Biochemist: The target is a bacterial HPr domain-containing protein: MEIRQREMVIANRFGLHGRTSAILVETARKFEAEIKLVKDDMEADCKSILDVMSMACTKGTPVSIKASGPDAEEALAALAGLIAEGFGEQ

The starting nanobody, numbered sequentially rather than by an antibody scheme, is: QLQLVESGGGLVQAGGSLRLSCTASGSYNAAGWFRQGPGKEREFVAVINGASGTTYYVDSVKGRFTISRDNAKNTLYLQMNSLKSEDTAVYYCAASGPRNPGYHYWGKGTRVTVSS

Backbone model:
Amino acid sequence: MEIRQREMVIANRFGLHGRTSAILVETARKFEAEIKLVKDDMEADCKSILDVMSMACTKGTPVSIKASGPDAEEALAALAGLIAEGFGEQ
Amino acid sequence: QLQLVESGGGLVQAGGSLRLSCTASGSYNAAGWFRQGPGKEREFVAVINGASGTTYYVDSVKGRFTISRDNAKNTLYLQMNSLKSEDTAVYYCAASGPRNPGYHYWGKGTRVTVSS
Repeated sequence: MEIRQREMVIANRFGLHGRTSAILVETARKFEAEIKLVKDDMEADCKSILDVMSMACTKGTPVSIKASGPDAEEALAALAGLIAEGFGEQ
Repeated sequence: QLQLVESGGGLVQAGGSLRLSCTASGSYNAAGWFRQGPGKEREFVAVINGASGTTYYVDSVKGRFTISRDNAKNTLYLQMNSLKSEDTAVYYCAASGPRNPGYHYWGKGTRVTVSS
């Protein structure tokens, strides 16, 4: 399986915090693919609330989403969509 | 190595309250509580970010449980109110290390038994 990757910038006002981190994790858990959120040289497992909460991504933070596995393209699209929409926050 | 020591577990009647404590030997990025009931997989309960203080809870405990911390004591708390029999579990404190989100530190757990 090839790694699929997309570069993004955190756009919502408060970034990844409790609620938005949980939405990311819940969405990631719907897929079989391994999904990583990358900030600088740190990687977080998007299926782990402890990982995602620890990343402390704020508005304007450049991140990338990496996905690998049978549904990686669908997983990448879903998570990238959440980030692009700002998790439904302004 | 970051060490986490839980305390405060015990036997309590349904409708009662307990406060769990977790003392950490060092710093962490995020920390929280997980629990494992009899015959079940370990599940997330509550999490707090060490810097911002933002919190999140699993739906089944919202309004009943409160996670908090005392930075002076480097201690994480879980205040559990209106306890139900389904809250019976071993409760684990867990934390993500300061430089690697994938490194998780776990306490040995503290048992909570809710009797009807």

Where do they meet?

Structural biologist: Mainly at the target's helical stretch from I49 to M55, with further contacts at target H17, G18, R19, A22 and M42. The structures are computer models, and the binding effects are predicted from them, not measured.

Biochemist: The first round substitutes A30Y and T54V in the binder. A30 rests against target M53 and S54, and T54 against target H17. What happens?

Structural biologist: The variant is a far poorer predicted binder than the start, with no reliable placement on the target. Tyrosine may be too bulky, but the two effects can't be separated.

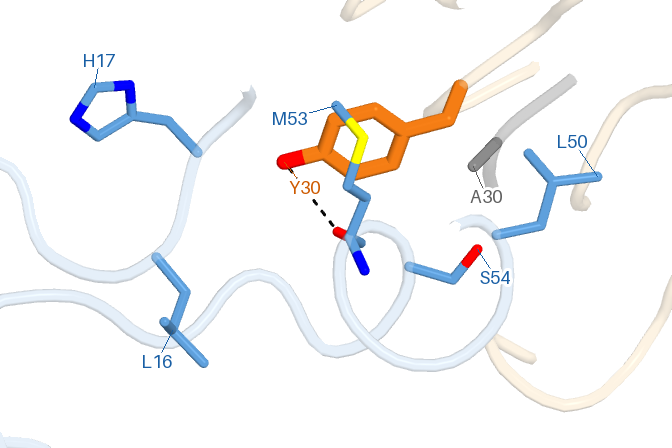
A30Y near target H17, L50, M53 and S54, with the old side chain gray, the new one orange and target residues blue. These views use one predicted model apiece and draw its polar contacts as dashes; the text follows the consensus of the predictions, so the two can differ.

Biochemist: What about G97S with H104Q? Binder G97 has no steady contact, while H104 lies against target L50 and hydrogen-bonds to target D51.

Structural biologist: Together they are computed to be unfavorable. The pose is uncertain, so no particular contact can be blamed.

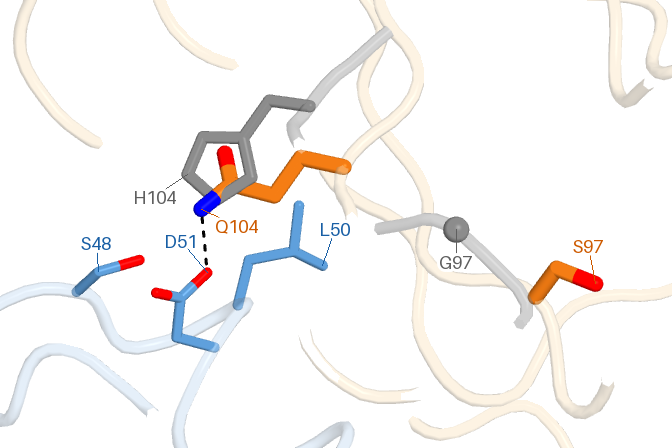
H104Q and G97S beside target S48, L50 and D51.

Biochemist: And A95F with S96I? Binder A95 grazes target L50, and S96 presses against it.

Structural biologist: The modelled interaction gets weaker. I96 reaches target L50, D51 and S54, while binder P101 loses target D51. A hydrophobic group may be ill-suited beside that carboxylate, though F95 could contribute.

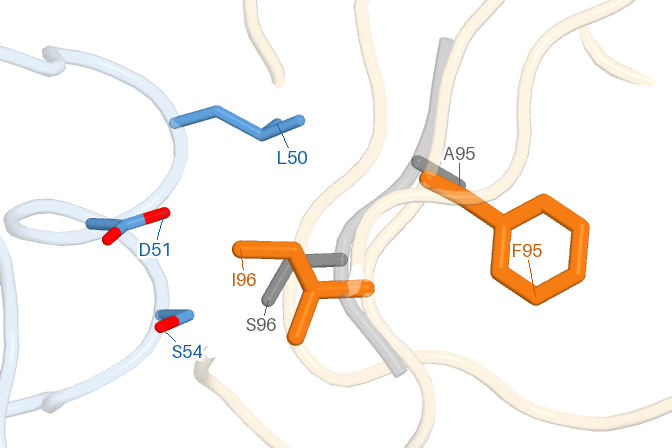
S96I and A95F with target L50, D51 and S54.

Biochemist: Next is H104T alone, replacing the histidine that meets target L50 and D51.

Structural biologist: It is expected to reduce affinity, and no dependable pose emerges. Threonine may be too short to reach both partners. The start remains the running best.

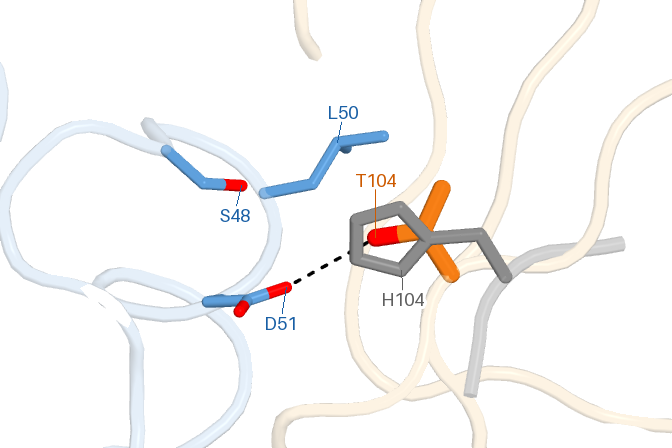
H104T near target S48, L50 and D51.

Biochemist: What does G102S do, where the glycine only brushes target E43 and D51?

Structural biologist: Predicted binding is essentially unchanged, so it isn't kept. Serine hydrogen-bonds to target D51 and the backbone of target E43, perhaps only repaying the cost of displacing water.

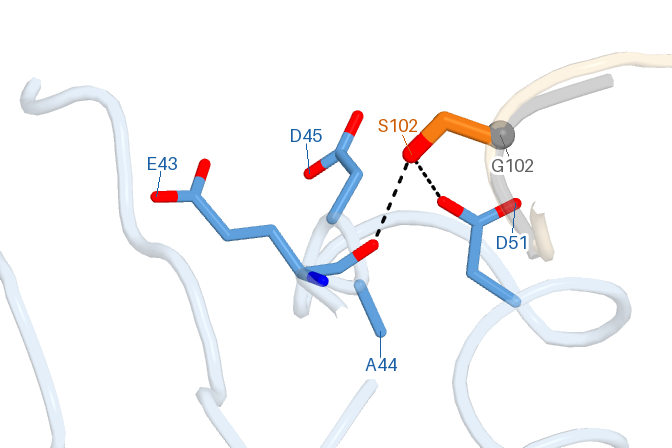
G102S beside target E43, A44, D45 and D51.

Biochemist: And T54S, at the threonine resting on target H17?

Structural biologist: That gives a better predicted binder, which becomes the running best. Binder S54 trades that contact for a hydrogen bond to the backbone of target G18. Losing the methyl probably lets the hydroxyl approach the main chain.

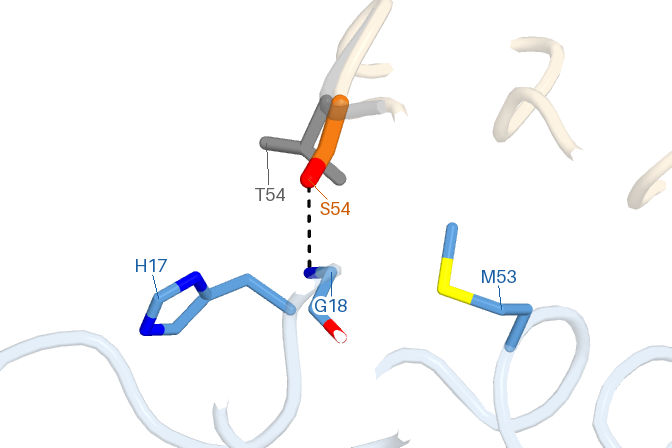
T54S with target H17, G18 and M53.

Biochemist: On that background, this round pairs G50A with G102S. Binder G50 has no steady contact, and G102 skims target E43 and D51.

Structural biologist: The modelled interaction gets stronger, and both are carried forward. S102 again bonds to target D51 and the E43 backbone, A50 makes no steady contact, and binder P101 loses target D51. Replacing glycines may stiffen the loops, but neither substitution can be credited alone.

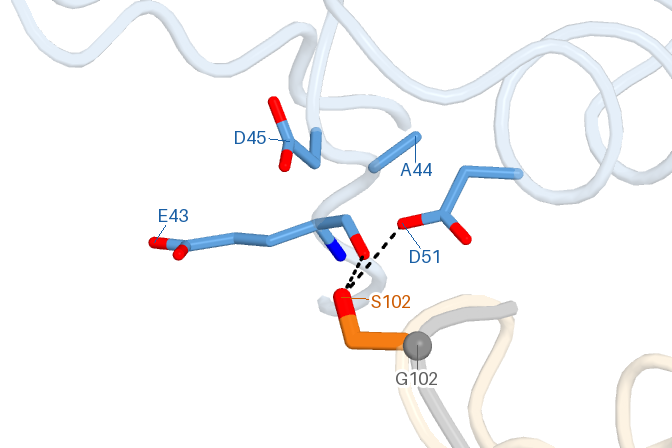
G102S near target E43, A44, D45 and D51.

Biochemist: How does H104T fare now, with the histidine still engaging target L50 and D51?

Structural biologist: It is computed to be unfavorable. Threonine keeps the contact with target L50, but binder positions 104 and 102 both lose their hydrogen bonds to target D51. Touching the leucine apparently isn't enough.

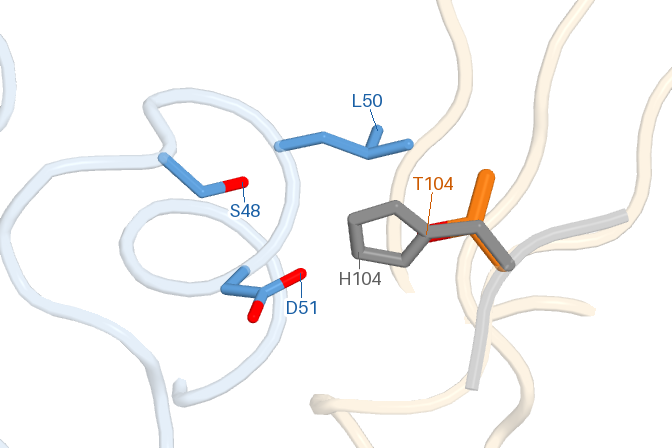
H104T alongside target S48, L50 and D51.

Biochemist: What about A30F, at the alanine against target M53 and S54?

Structural biologist: Predicted affinity falls sharply, with no trustworthy pose. An aromatic ring probably cannot fit where a methyl meets the helix, which would also account for the variant carrying A30Y.

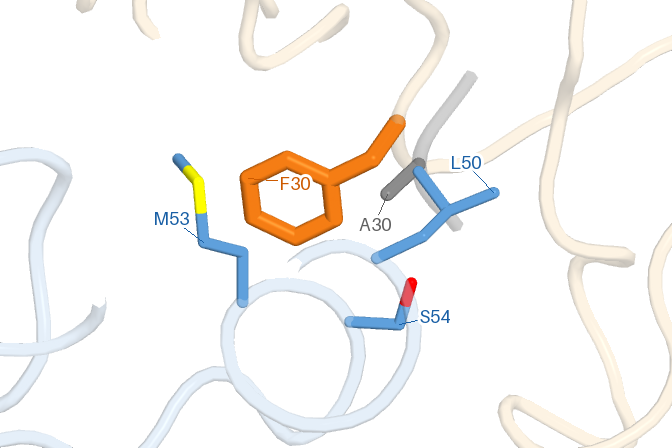
A30F with target L50, M53 and S54.

Biochemist: Binder S96 now touches target L50 and hydrogen-bonds to target S54. What does S96D do?

Structural biologist: The modelled interaction gets much weaker. Aspartate keeps the hydrogen bond but sits close to target D51, so charge repulsion is the likely cause. Binder F34 gains target L50, but P101 loses target M55 and S102 its bond to target D51.

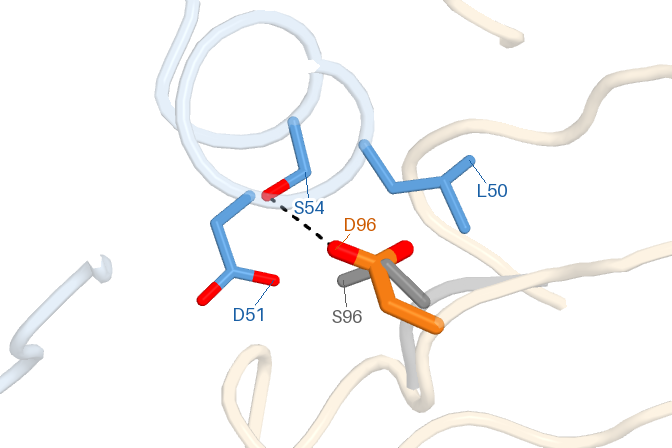
S96D beside target L50, D51 and S54.

Biochemist: And H104Y, offering a different ring to the histidine's partners, target L50 and D51?

Structural biologist: It is a far poorer predicted binder. Tyrosine touches both and hydrogen-bonds to target S48 and D51, while binder S96 loses its bond to target S54. Despite the added contacts, the larger ring may disturb the surrounding fit.

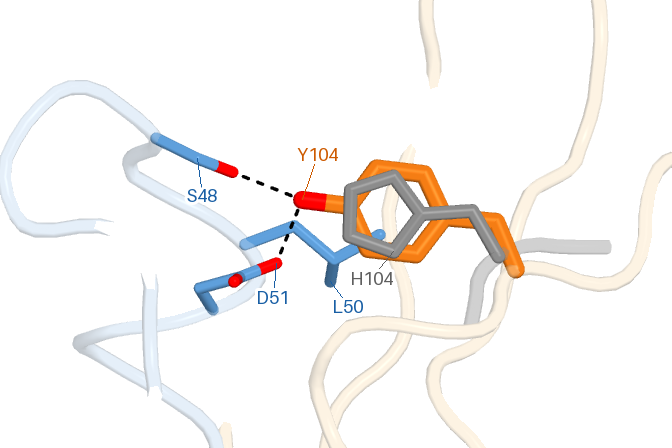
H104Y near target S48, L50 and D51.

Biochemist: Y103L changes a binder residue with no steady target contact. Any effect?

Structural biologist: Expected affinity stays about level, and it isn't retained. Leucine makes no steady contact either. Binder P101 regains target D51 while S96 loses its bond to target S54, possibly an even trade.

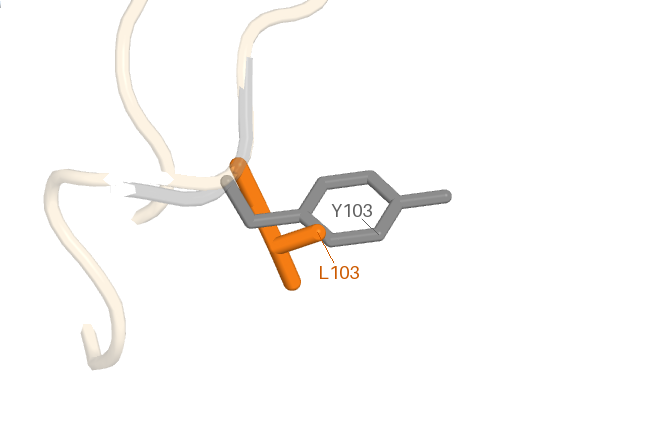
Y103L, with no target residue close enough to draw.

Biochemist: Then P101T, at the proline nestled against target M42, A44 and M55?

Structural biologist: That is expected to reduce affinity. Threonine hydrogen-bonds to the backbone of target E43 but gives up the packing, and binder S102 loses its bond to target D51. This nonpolar patch seems to prefer proline's ring.

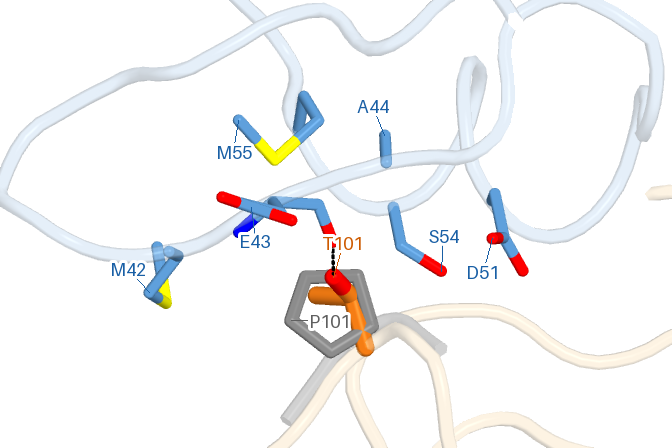
P101T among target M42, E43, A44, D51 and M55.

Biochemist: What about Y103D, at that same tyrosine without a steady partner?

Structural biologist: It is computed to be favorable and joins the running best. D103 has no steady contact itself. Binder N29 gains a hydrogen bond to target S54 and P101 regains target D51, while S102 loses its hydrogen bonds. The effect looks indirect, perhaps through loop shape; the contacts don't settle it.

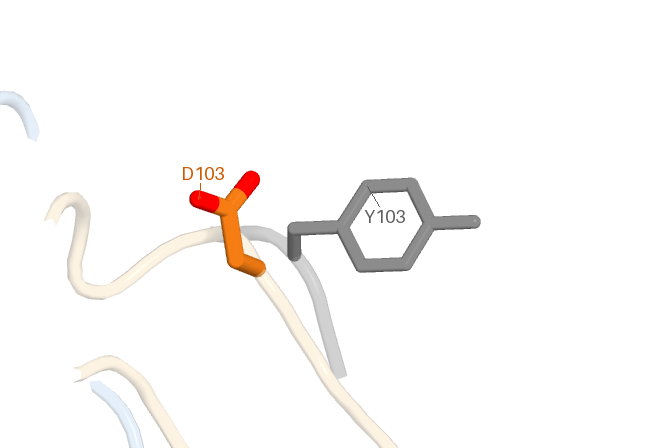
Y103D, with no target residue within drawing range.

Biochemist: Binder S54 hydrogen-bonds to the backbone of target G18. How does S54R fare?

Structural biologist: The modelled interaction gets far weaker. Arginine leans on target H17 and loses the backbone bond, probably because it is too long to tuck in.

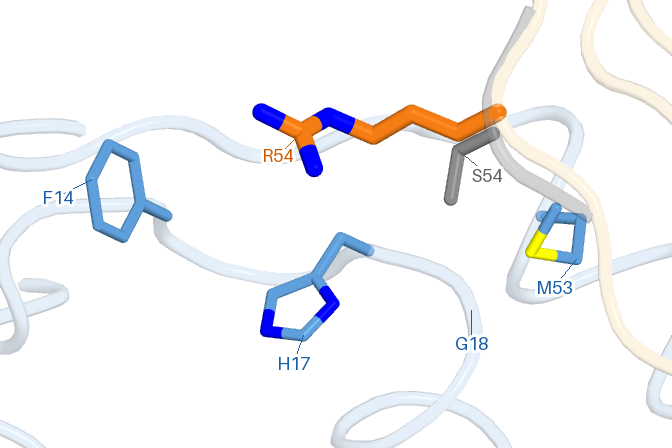
Binder S54R near target F14, H17, G18 and M53.

Biochemist: And S54I, replacing that same serine bonded to target G18?

Structural biologist: It is a poorer predicted binder. Isoleucine only grazes target H17, G18 and M53. It is branched and lacks a hydroxyl, which fits a preference here for something small and polar.

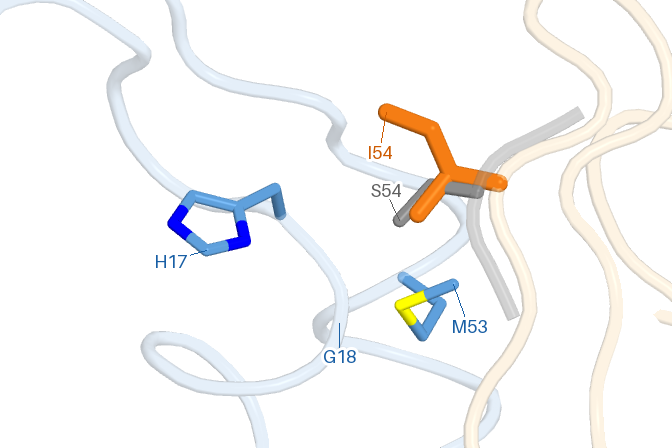
Binder S54I with target H17, G18 and M53.

Biochemist: Binder N29 both touches and hydrogen-bonds to target S54. What about N29L?

Structural biologist: It is computed to be roughly neutral, so asparagine stays. Leucine still touches target S54, and binder P101 now does too. The hydrogen bond seems replaceable by packing.

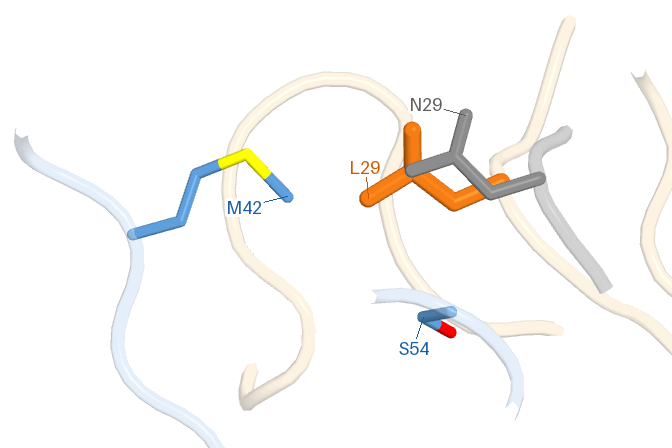
N29L beside target M42 and S54.

Biochemist: This round combines A30S and N100Y. Binder A30 sits against target M53 and S54, and N100 brushes target M42.

Structural biologist: The pair is expected to reduce affinity greatly, and the pose shifts. S30 touches target L50 and hydrogen-bonds to target D51 and S54, while Y100 has no steady contact. Binder F44 moves from target I49 to M53, V47 gains target L50 and S54, and N29 loses target S54. The new hydroxyl may pull the interface out of register, though its effect isn't isolated.

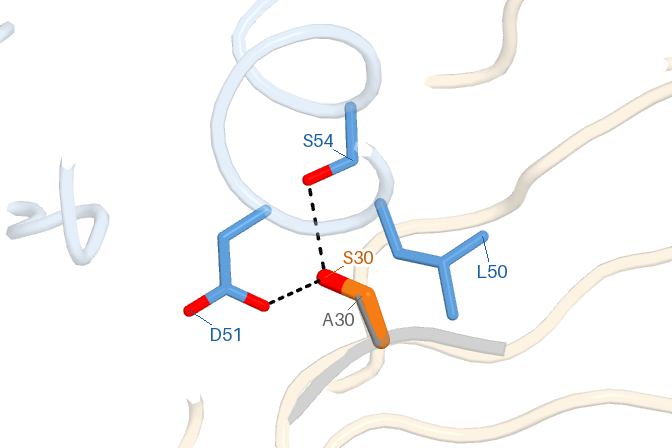
A30S near target L50, D51 and S54, with the old binder laid onto the new pose.

Biochemist: And P101S with S102P? Binder P101 contacts target M42, A44, D51 and M55, while S102 now just skims target E43 and D51.

Structural biologist: They are computed to be strongly unfavorable. S101 has no steady contact, and P102 only skims the same residues as before. Binder N29 and S96 lose their hydrogen bonds to target S54, and S96 bonds to target D51 instead. Lost proline packing is a plausible cause, as with P101T, though P102 may also distort the loop.

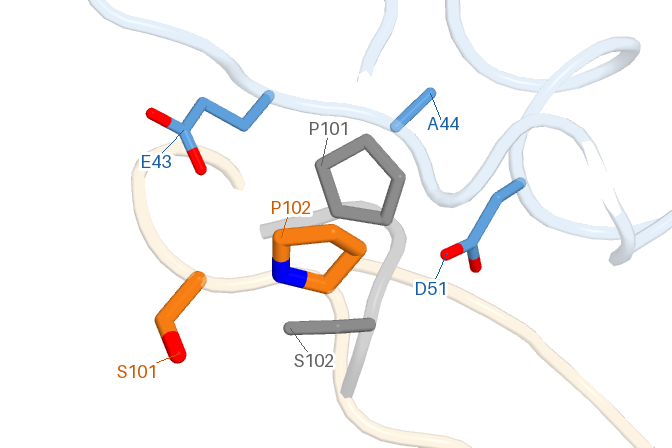
P101S and S102P near target E43, A44 and D51, with the old binder laid onto the new pose.

Biochemist: Which design comes out best overall?

Structural biologist: The one carrying G50A, T54S, G102S and Y103D. It is a far better predicted binder than the start, with a confidently modelled interface.

Its sequence is: QLQLVESGGGLVQAGGSLRLSCTASGSYNAAGWFRQGPGKEREFVAVINAASGSTYYVDSVKGRFTISRDNAKNTLYLQMNSLKSEDTAVYYCAASGPRNPSDHYWGKGTRVTVSS

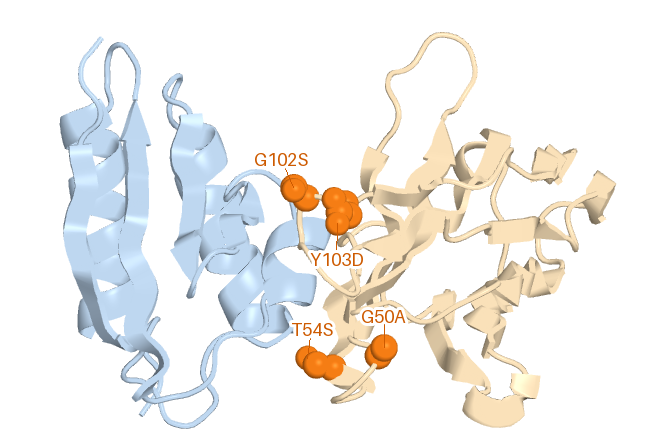
The final complex, with the target pale blue, the binder pale orange and side chains that differ from the start as orange spheres.

Biochemist: So what does this target want from a binder?

Structural biologist: The predictions favor a close fit along the target's I49 to M55 helix. That means a small alanine at binder position 30 against target M53 and S54, serine at 96 for target L50 and S54, proline at 101 on target M42, A44 and M55, and histidine at 104 bridging target L50 and D51. At binder 54, they favor serine's hydroxyl for the backbone of target G18.

Binder F44 and V47 add hydrophobic contacts with target I49 and M53, N49 bonds to the target M53 backbone, and Y56 covers target G18, R19 and A22, though alternatives there are untested. Binder 29 tolerates leucine, while aspartate at 103 and the A50 and S102 pair seem to help indirectly.

The predictions argue against bulk at binder 30 or 54, negative charge at 96 beside target D51, and replacing binder P101 or H104, even with residues that offer new hydrogen bonds.